# Mutating a nanobody against ribonuclease P protein component

Target, ribonuclease P protein component from the Parcubacteria group: MKNSLSQDKDILRVLKQRPLFFPYFTVKMANNNEKTYRYTIIISKKAHKLAVQRNKIKRRIRAIINGNQEKIRICDFVISVKKQVYNIEPQQQREEIRKILLKSKILNV

Starting nanobody, numbered sequentially along the chain: QVQLVESGGGLVQVGGSLRLSCVVSGSIDDDYVIGWYRQAPGKRREMVADIADSGITEYAGSVKGRFTISRDNAKKTSYLQMNNVKPEDTGVYYCRLFIARGYWGQGTQVTVSS

All structures and binding outcomes here were predicted by computation, and none was measured.

## Design 1: I56L, A100L

In the starting nanobody, the initial reference, I56 in CDR2 lay against the target's helical residues D8, I11 and L12, while A100 in CDR3 met target P19. With leucine at both positions, the design ranked lower. It could not be placed reliably on the target, so the cost may have come from either change in shape.

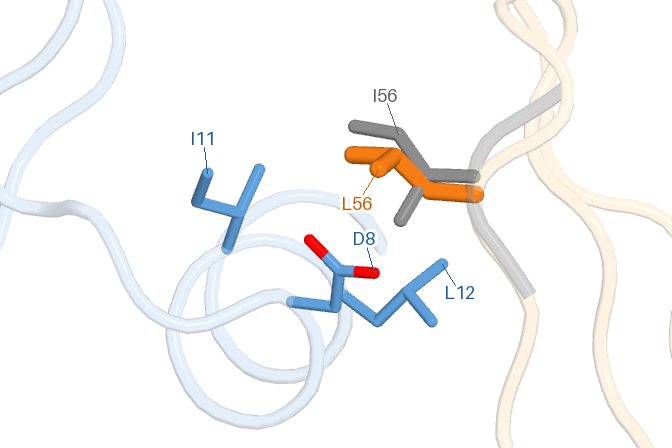
I56L beside target D8, I11 and L12, with the old side chain gray, the new one orange and target residues blue. Only one of the repeated predictions is pictured each time, with dashes for its possible hydrogen bonds; the text follows the consensus of the predictions, so the two can differ.

## Design 2: D30F, D50E, T57V, F98M

D30 in CDR1 rested on target F21, D50 touched L12 and formed a salt bridge with K16, T57 grazed D8 and L12, and F98 lay along K16. The four mutations left the ranking about level, and the reference stayed. Binder E50 kept the salt bridge and M98 still met target K16, which may explain the tolerance. V57 remained peripheral, F30 found no lasting partner, and A100 left target P19.

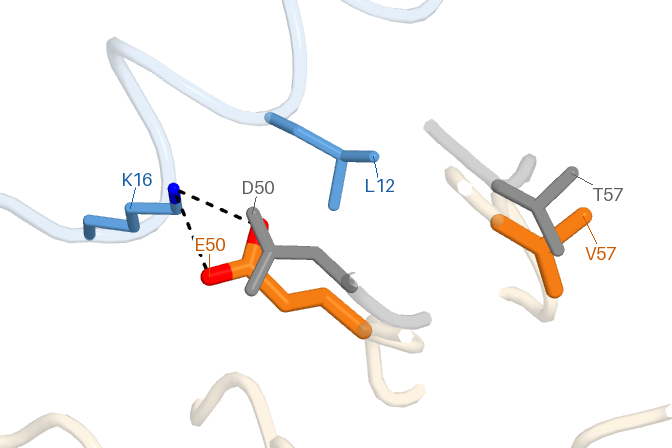
D50E and T57V with target L12 and K16.

## Design 3: I56S, E58D, A100F

Here I56 on the target helix and E58 against target K9 were shortened, and A100 beside P19 was enlarged. Predicted binding was far worse, with no dependable placement. Lost helix coverage or crowding at the P19 loop could have contributed.

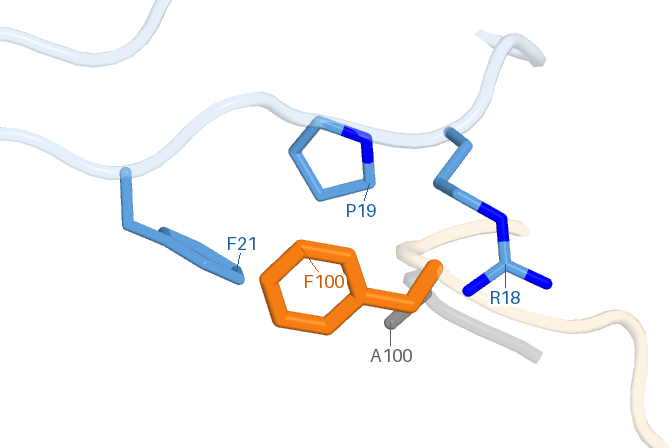
A100F overlaid on the reference pose, with target R18, P19 and F21.

## Design 4: D31M, S54R, E58Q, I99L

D31 only brushed target K28, S54 had no consistent partner, E58 met K9, and I99 skimmed P19. This design ranked higher and became the reference. Binder M31 settled against target L15 and S80 and made a backbone hydrogen bond to K28, while Q58 touched L12 as well as K9. R54 and L99 added no apparent contact. Methionine's flexible, nonpolar chain plausibly suited the surface between helix and sheet, though its effect was not isolated.

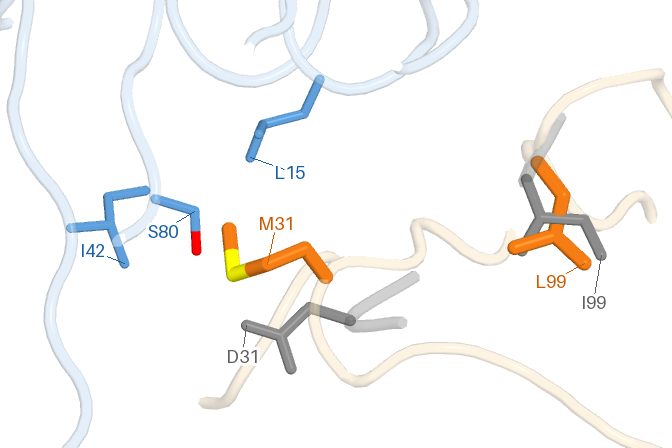
D31M and I99L with target L15, I42 and S80.

## Design 5: D29E, V33I, A52L

V33 sat against target L12, L15 and K16. D29 was at the fringe of F21, and A52 at that of L12 and L15. The mutant was predicted to bind worse. Binder L52 reached target L15, but I33 no longer met K16, and M31 lost its new contacts. The added bulk may have kept CDR1 from seating.

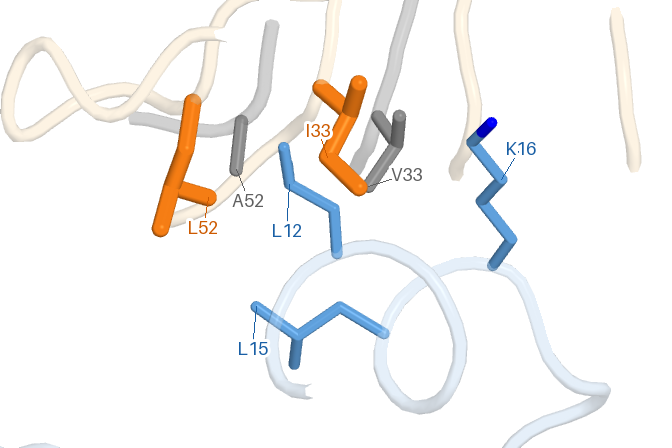
V33I and A52L with target L12, L15 and K16.

## Design 6: Y32S, D53S

Neither Y32 nor D53 held a persistent contact with the target. With serine at both, the design ranked far higher and took over as the reference. The serines made no lasting contacts either, but binder D30 gained a hydrogen bond to target S80, and R54 now lay against I42. The benefit therefore seemed indirect: removing a ring and a charge may have let CDR1 and CDR2 settle against the sheet.

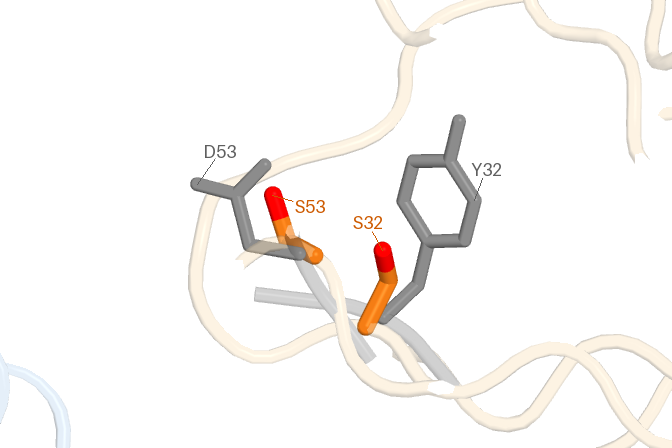
D53S and Y32S, with no target residue close enough to draw.

## Design 7: D30N, A52Y

D30 now touched target I42 besides bonding to S80, while A52 sat just off L12 and L15. The pair of mutations ranked far lower and yielded no trustworthy complex. Tyrosine may have been too large beside the helix, although the loss of charge at binder position 30 could also have mattered.

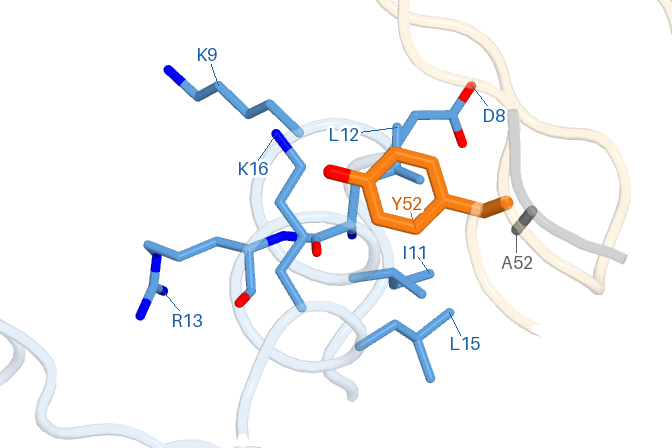
A52Y overlaid on the reference pose, near target residues including L12, L15 and K16.

## Design 8: D30V, V33Y, D50E, F98R

V33, D50 and F98 all converged on target K16, and D30 bonded to S80. The result was predicted to bind far worse, and its position was uncertain. Valine cannot make a side-chain hydrogen bond, tyrosine may have crowded the helix, and arginine put a positive charge near a lysine. D50E, tolerated in design 2, was less suspect.

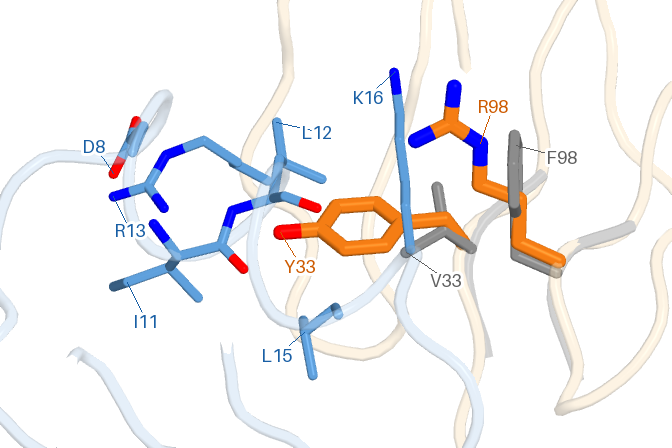
V33Y and F98R overlaid on the reference pose, near target residues including L12, L15 and K16.

## Design 9: M31Q, V33Q, A52W, A100W

By now M31 nestled among target L15, T26, K28, V78 and S80, and A100 met F21. V33 lay on the helix, with A52 at its edge. The ranking fell sharply, and no convincing arrangement emerged. Glutamines may have suited the leucine-rich surface poorly, and either tryptophan could have obstructed it.

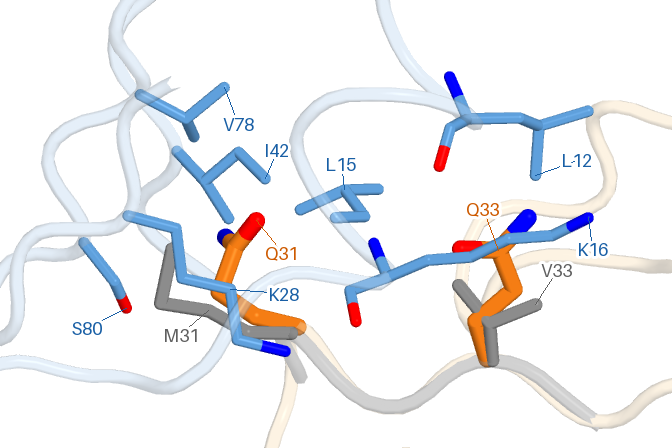
M31Q and V33Q overlaid on the reference pose, near target residues including L12, L15, K28 and V78.

## Design 10: D30Q, R54V, T57N, Q58V

D30 bonded to target S80 and shared I42 with R54, T57 grazed D8 and L12, and Q58 touched L12. This combination ranked far lower. Yet binder Q30 kept the S80 bond and added others to target S44 and the V81 backbone. V54 still met target I42, V58 covered D8, K9 and L12, and N57 stayed marginal. Binder A100 did lose target F21, but the contacts did not explain so large a drop.

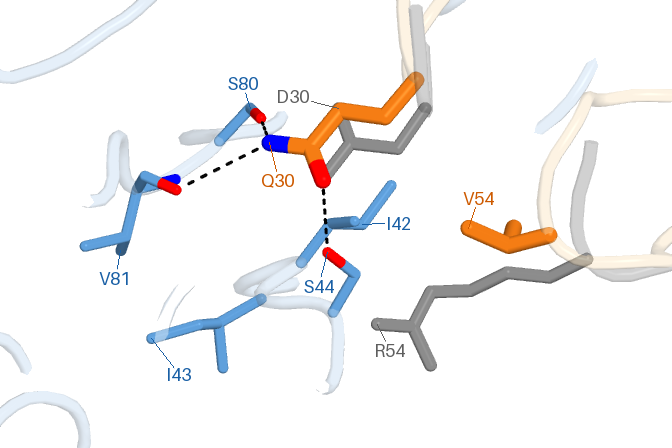
D30Q and R54V with target residues including I42, S44, S80 and V81.

## Design 11: D30V, R54S, I56E

These mutations replaced D30 and R54, both on target I42, and I56 on D8, I11 and L12. Binding was predicted to be far worse, with no reliable docking. A carboxylate beside target D8 may have been repelled, and valine again could not bond to S80.

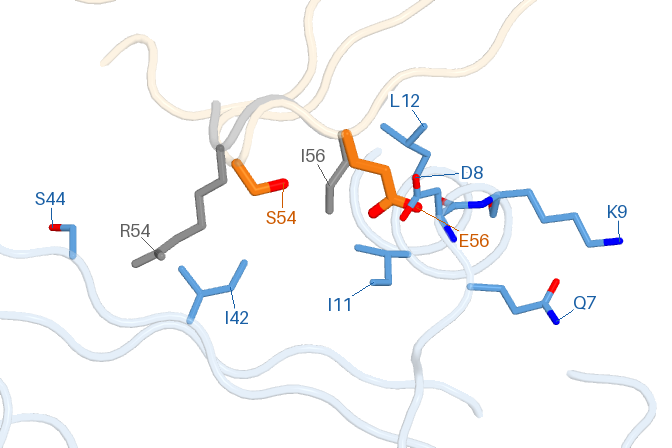
I56E and R54S overlaid on the reference pose, near target residues including D8, I11, L12 and I42.

## Design 12: M31F, V33F, I56L

M31 bridged the target's helix and sheet, while V33 and I56 shared target L12. All three stayed hydrophobic, and the design ranked far lower. Its placement was unresolved, but the result suggested that shape mattered, with rigid rings perhaps fitting poorly where methionine and valine had sat.

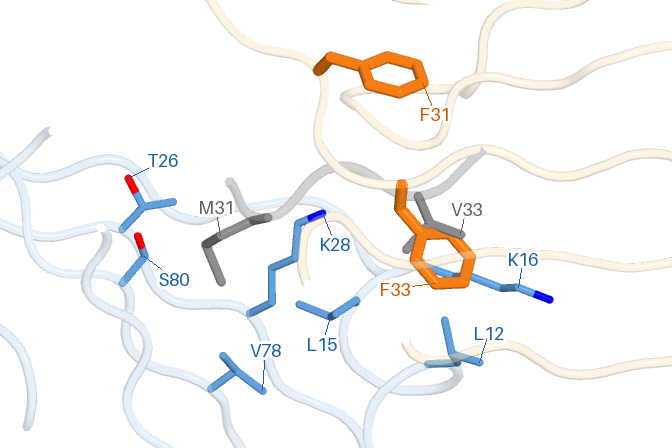
V33F and M31F overlaid on the reference pose, near target residues including L12, L15, K28 and V78.

## Design 13: D30Q, V33L, L99D, A100V

D30 bonded to target S80, V33 lay on the helix, L99 skimmed Q17, P19 and K28, and A100 met F21. The mutant came out far below the reference, without a credible binding mode. Enlarging V33 and A100 echoed earlier losses, though no single cause could be separated.

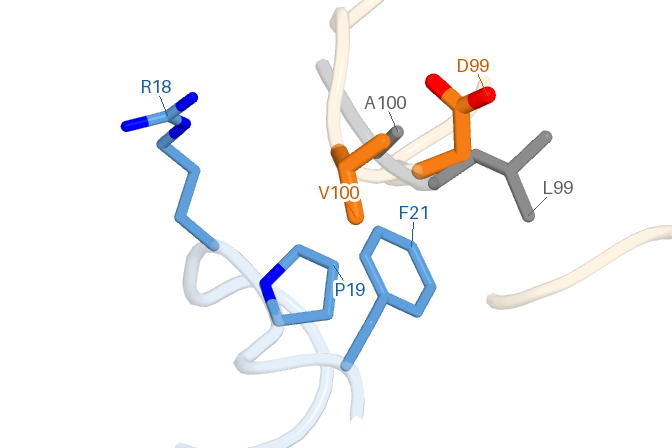
A100V and L99D overlaid on the reference pose, with target R18, P19 and F21.

## Design 14: V33L, D50Y

V33 and D50 both touched target L12 and K16, with D50 supplying the salt bridge. This design was predicted to bind far worse and had no well-defined position. Tyrosine could not preserve the charge pair, and both replacements may have crowded the helix.

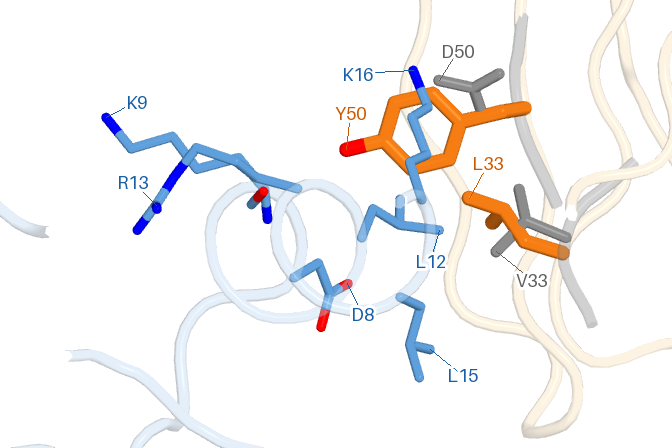
D50Y and V33L overlaid on the reference pose, near target residues including L12, L15 and K16.

## Design 15: D30E, F98L, A100L

D30 met target I42 and S80, F98 lay along K16, and A100 touched F21. The design ranked far lower, and the complex was again uncertain. Glutamate kept the charge but may have overreached, and either leucine could have disturbed the fit of CDR3.

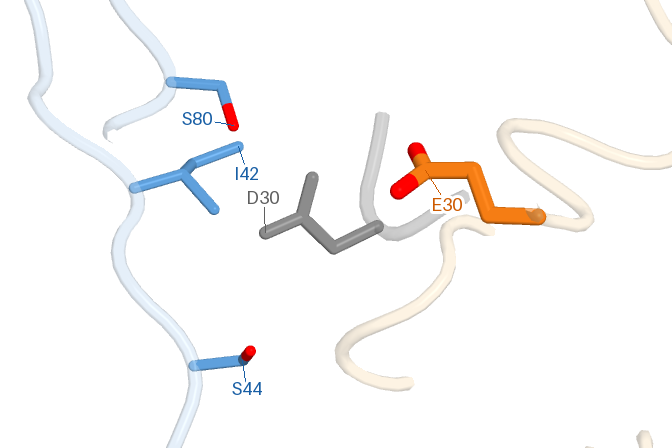
D30E overlaid on the reference pose, with target I42, S44 and S80.

## Design 16: I56N, T57Y, L99A

I56 covered target D8, I11 and L12, whereas T57 only grazed the helix and L99 the region around P19. Predicted binding improved, making this the reference. Binder N56 kept the isoleucine's contacts and added a hydrogen bond to target D8, to which Y57 also made a backbone hydrogen bond. A99 stayed peripheral, and binder D50 lost target L12. Asparagine plausibly offered both enough bulk and a donor for the carboxylate, although the mutations shared the credit.

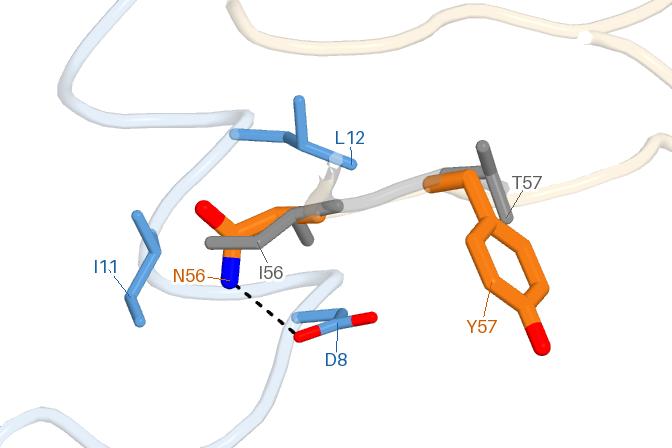
I56N and T57Y with target D8, I11 and L12.

## Design 17: D50S, Y57I, Q58D, F98W

D50 and F98 flanked target K16, Y57 bonded to D8, and Q58 touched L12. The ranking dropped steeply, and the nanobody could not be located with confidence. Serine's inability to form the salt bridge was one likely factor, and the larger tryptophan may have been another.

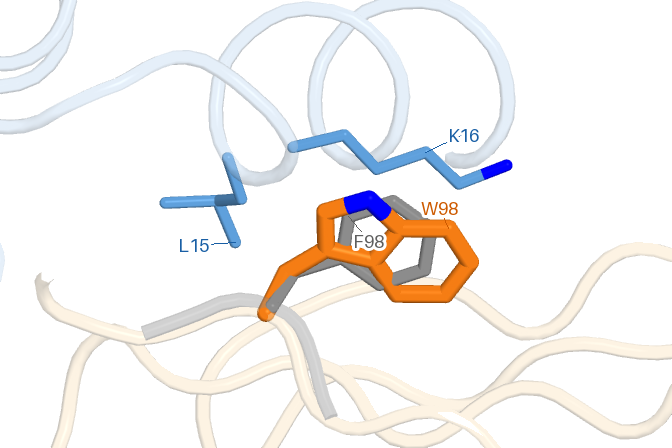
F98W overlaid on the reference pose, with target L15 and K16.

## Design 18: D30G, M31T, R54L

D30, M31 and R54 together held the target's sheet, including I42, V78 and S80. Replacing them gave far worse predicted binding. The nanobody shifted, none of the new residues kept a stable contact, and Y57 lost its bond to target D8. The sheet contacts thus appeared to help orient the whole binder.

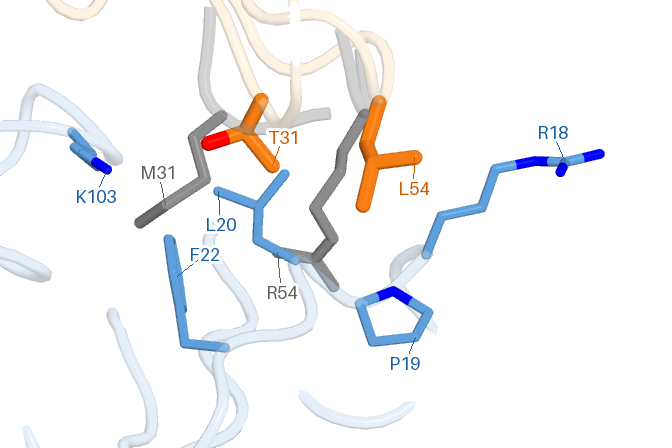
M31T and R54L with the old binder overlaid on the new pose, near target R18, P19, L20, F22 and K103.

## The final design

Design 16 was best overall, carrying the mutations of designs 4, 6 and 16. It ranked far above the start, and its interface was predicted with confidence.

Final sequence: QVQLVESGGGLVQVGGSLRLSCVVSGSIDDMSVIGWYRQAPGKRREMVADIASRGNYQYAGSVKGRFTISRDNAKKTSYLQMNNVKPEDTGVYYCRLFAARGYWGQGTQVTVSS

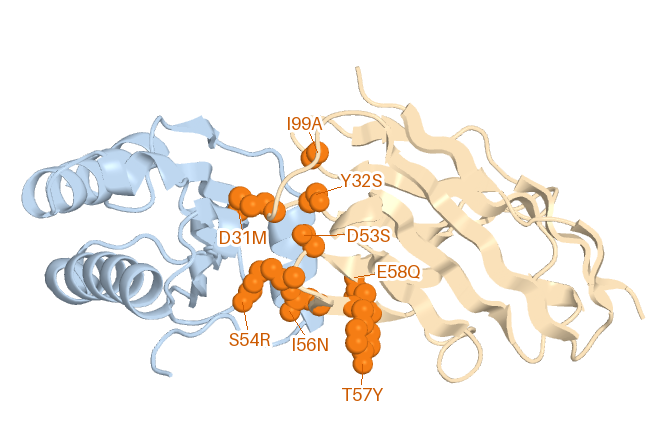
The final complex, with the target pale blue, the binder pale orange and side chains that differ from the start as orange spheres.

## What this target wants from a binder

The predictions favor a binder that spans the target's D8–K16 helix and the neighboring sheet. On the helix, they favor a compact valine at binder position 33 against L12, L15 and K16, with an acid at 50 and a nonpolar side chain such as phenylalanine at 98 flanking that lysine. Asparagine at binder position 56 and the backbone of Y57 supply hydrogen bonds to target D8, while Q58 covers L12.

On the sheet, they favor binder M31 reaching between target L15 and V78, D30 bonding to S80, and R54 against I42. Serines at binder positions 32 and 53 appear to help indirectly, and alanine at 100 suits the space by target F21.

The predictions disfavor enlarging binder V33, A52 or A100, removing the acid at 50, and replacing D30 or M31 once they engage the sheet. Since every mutation came in a group, these preferences remain inferences, and extra contacts alone did not guarantee better predicted binding.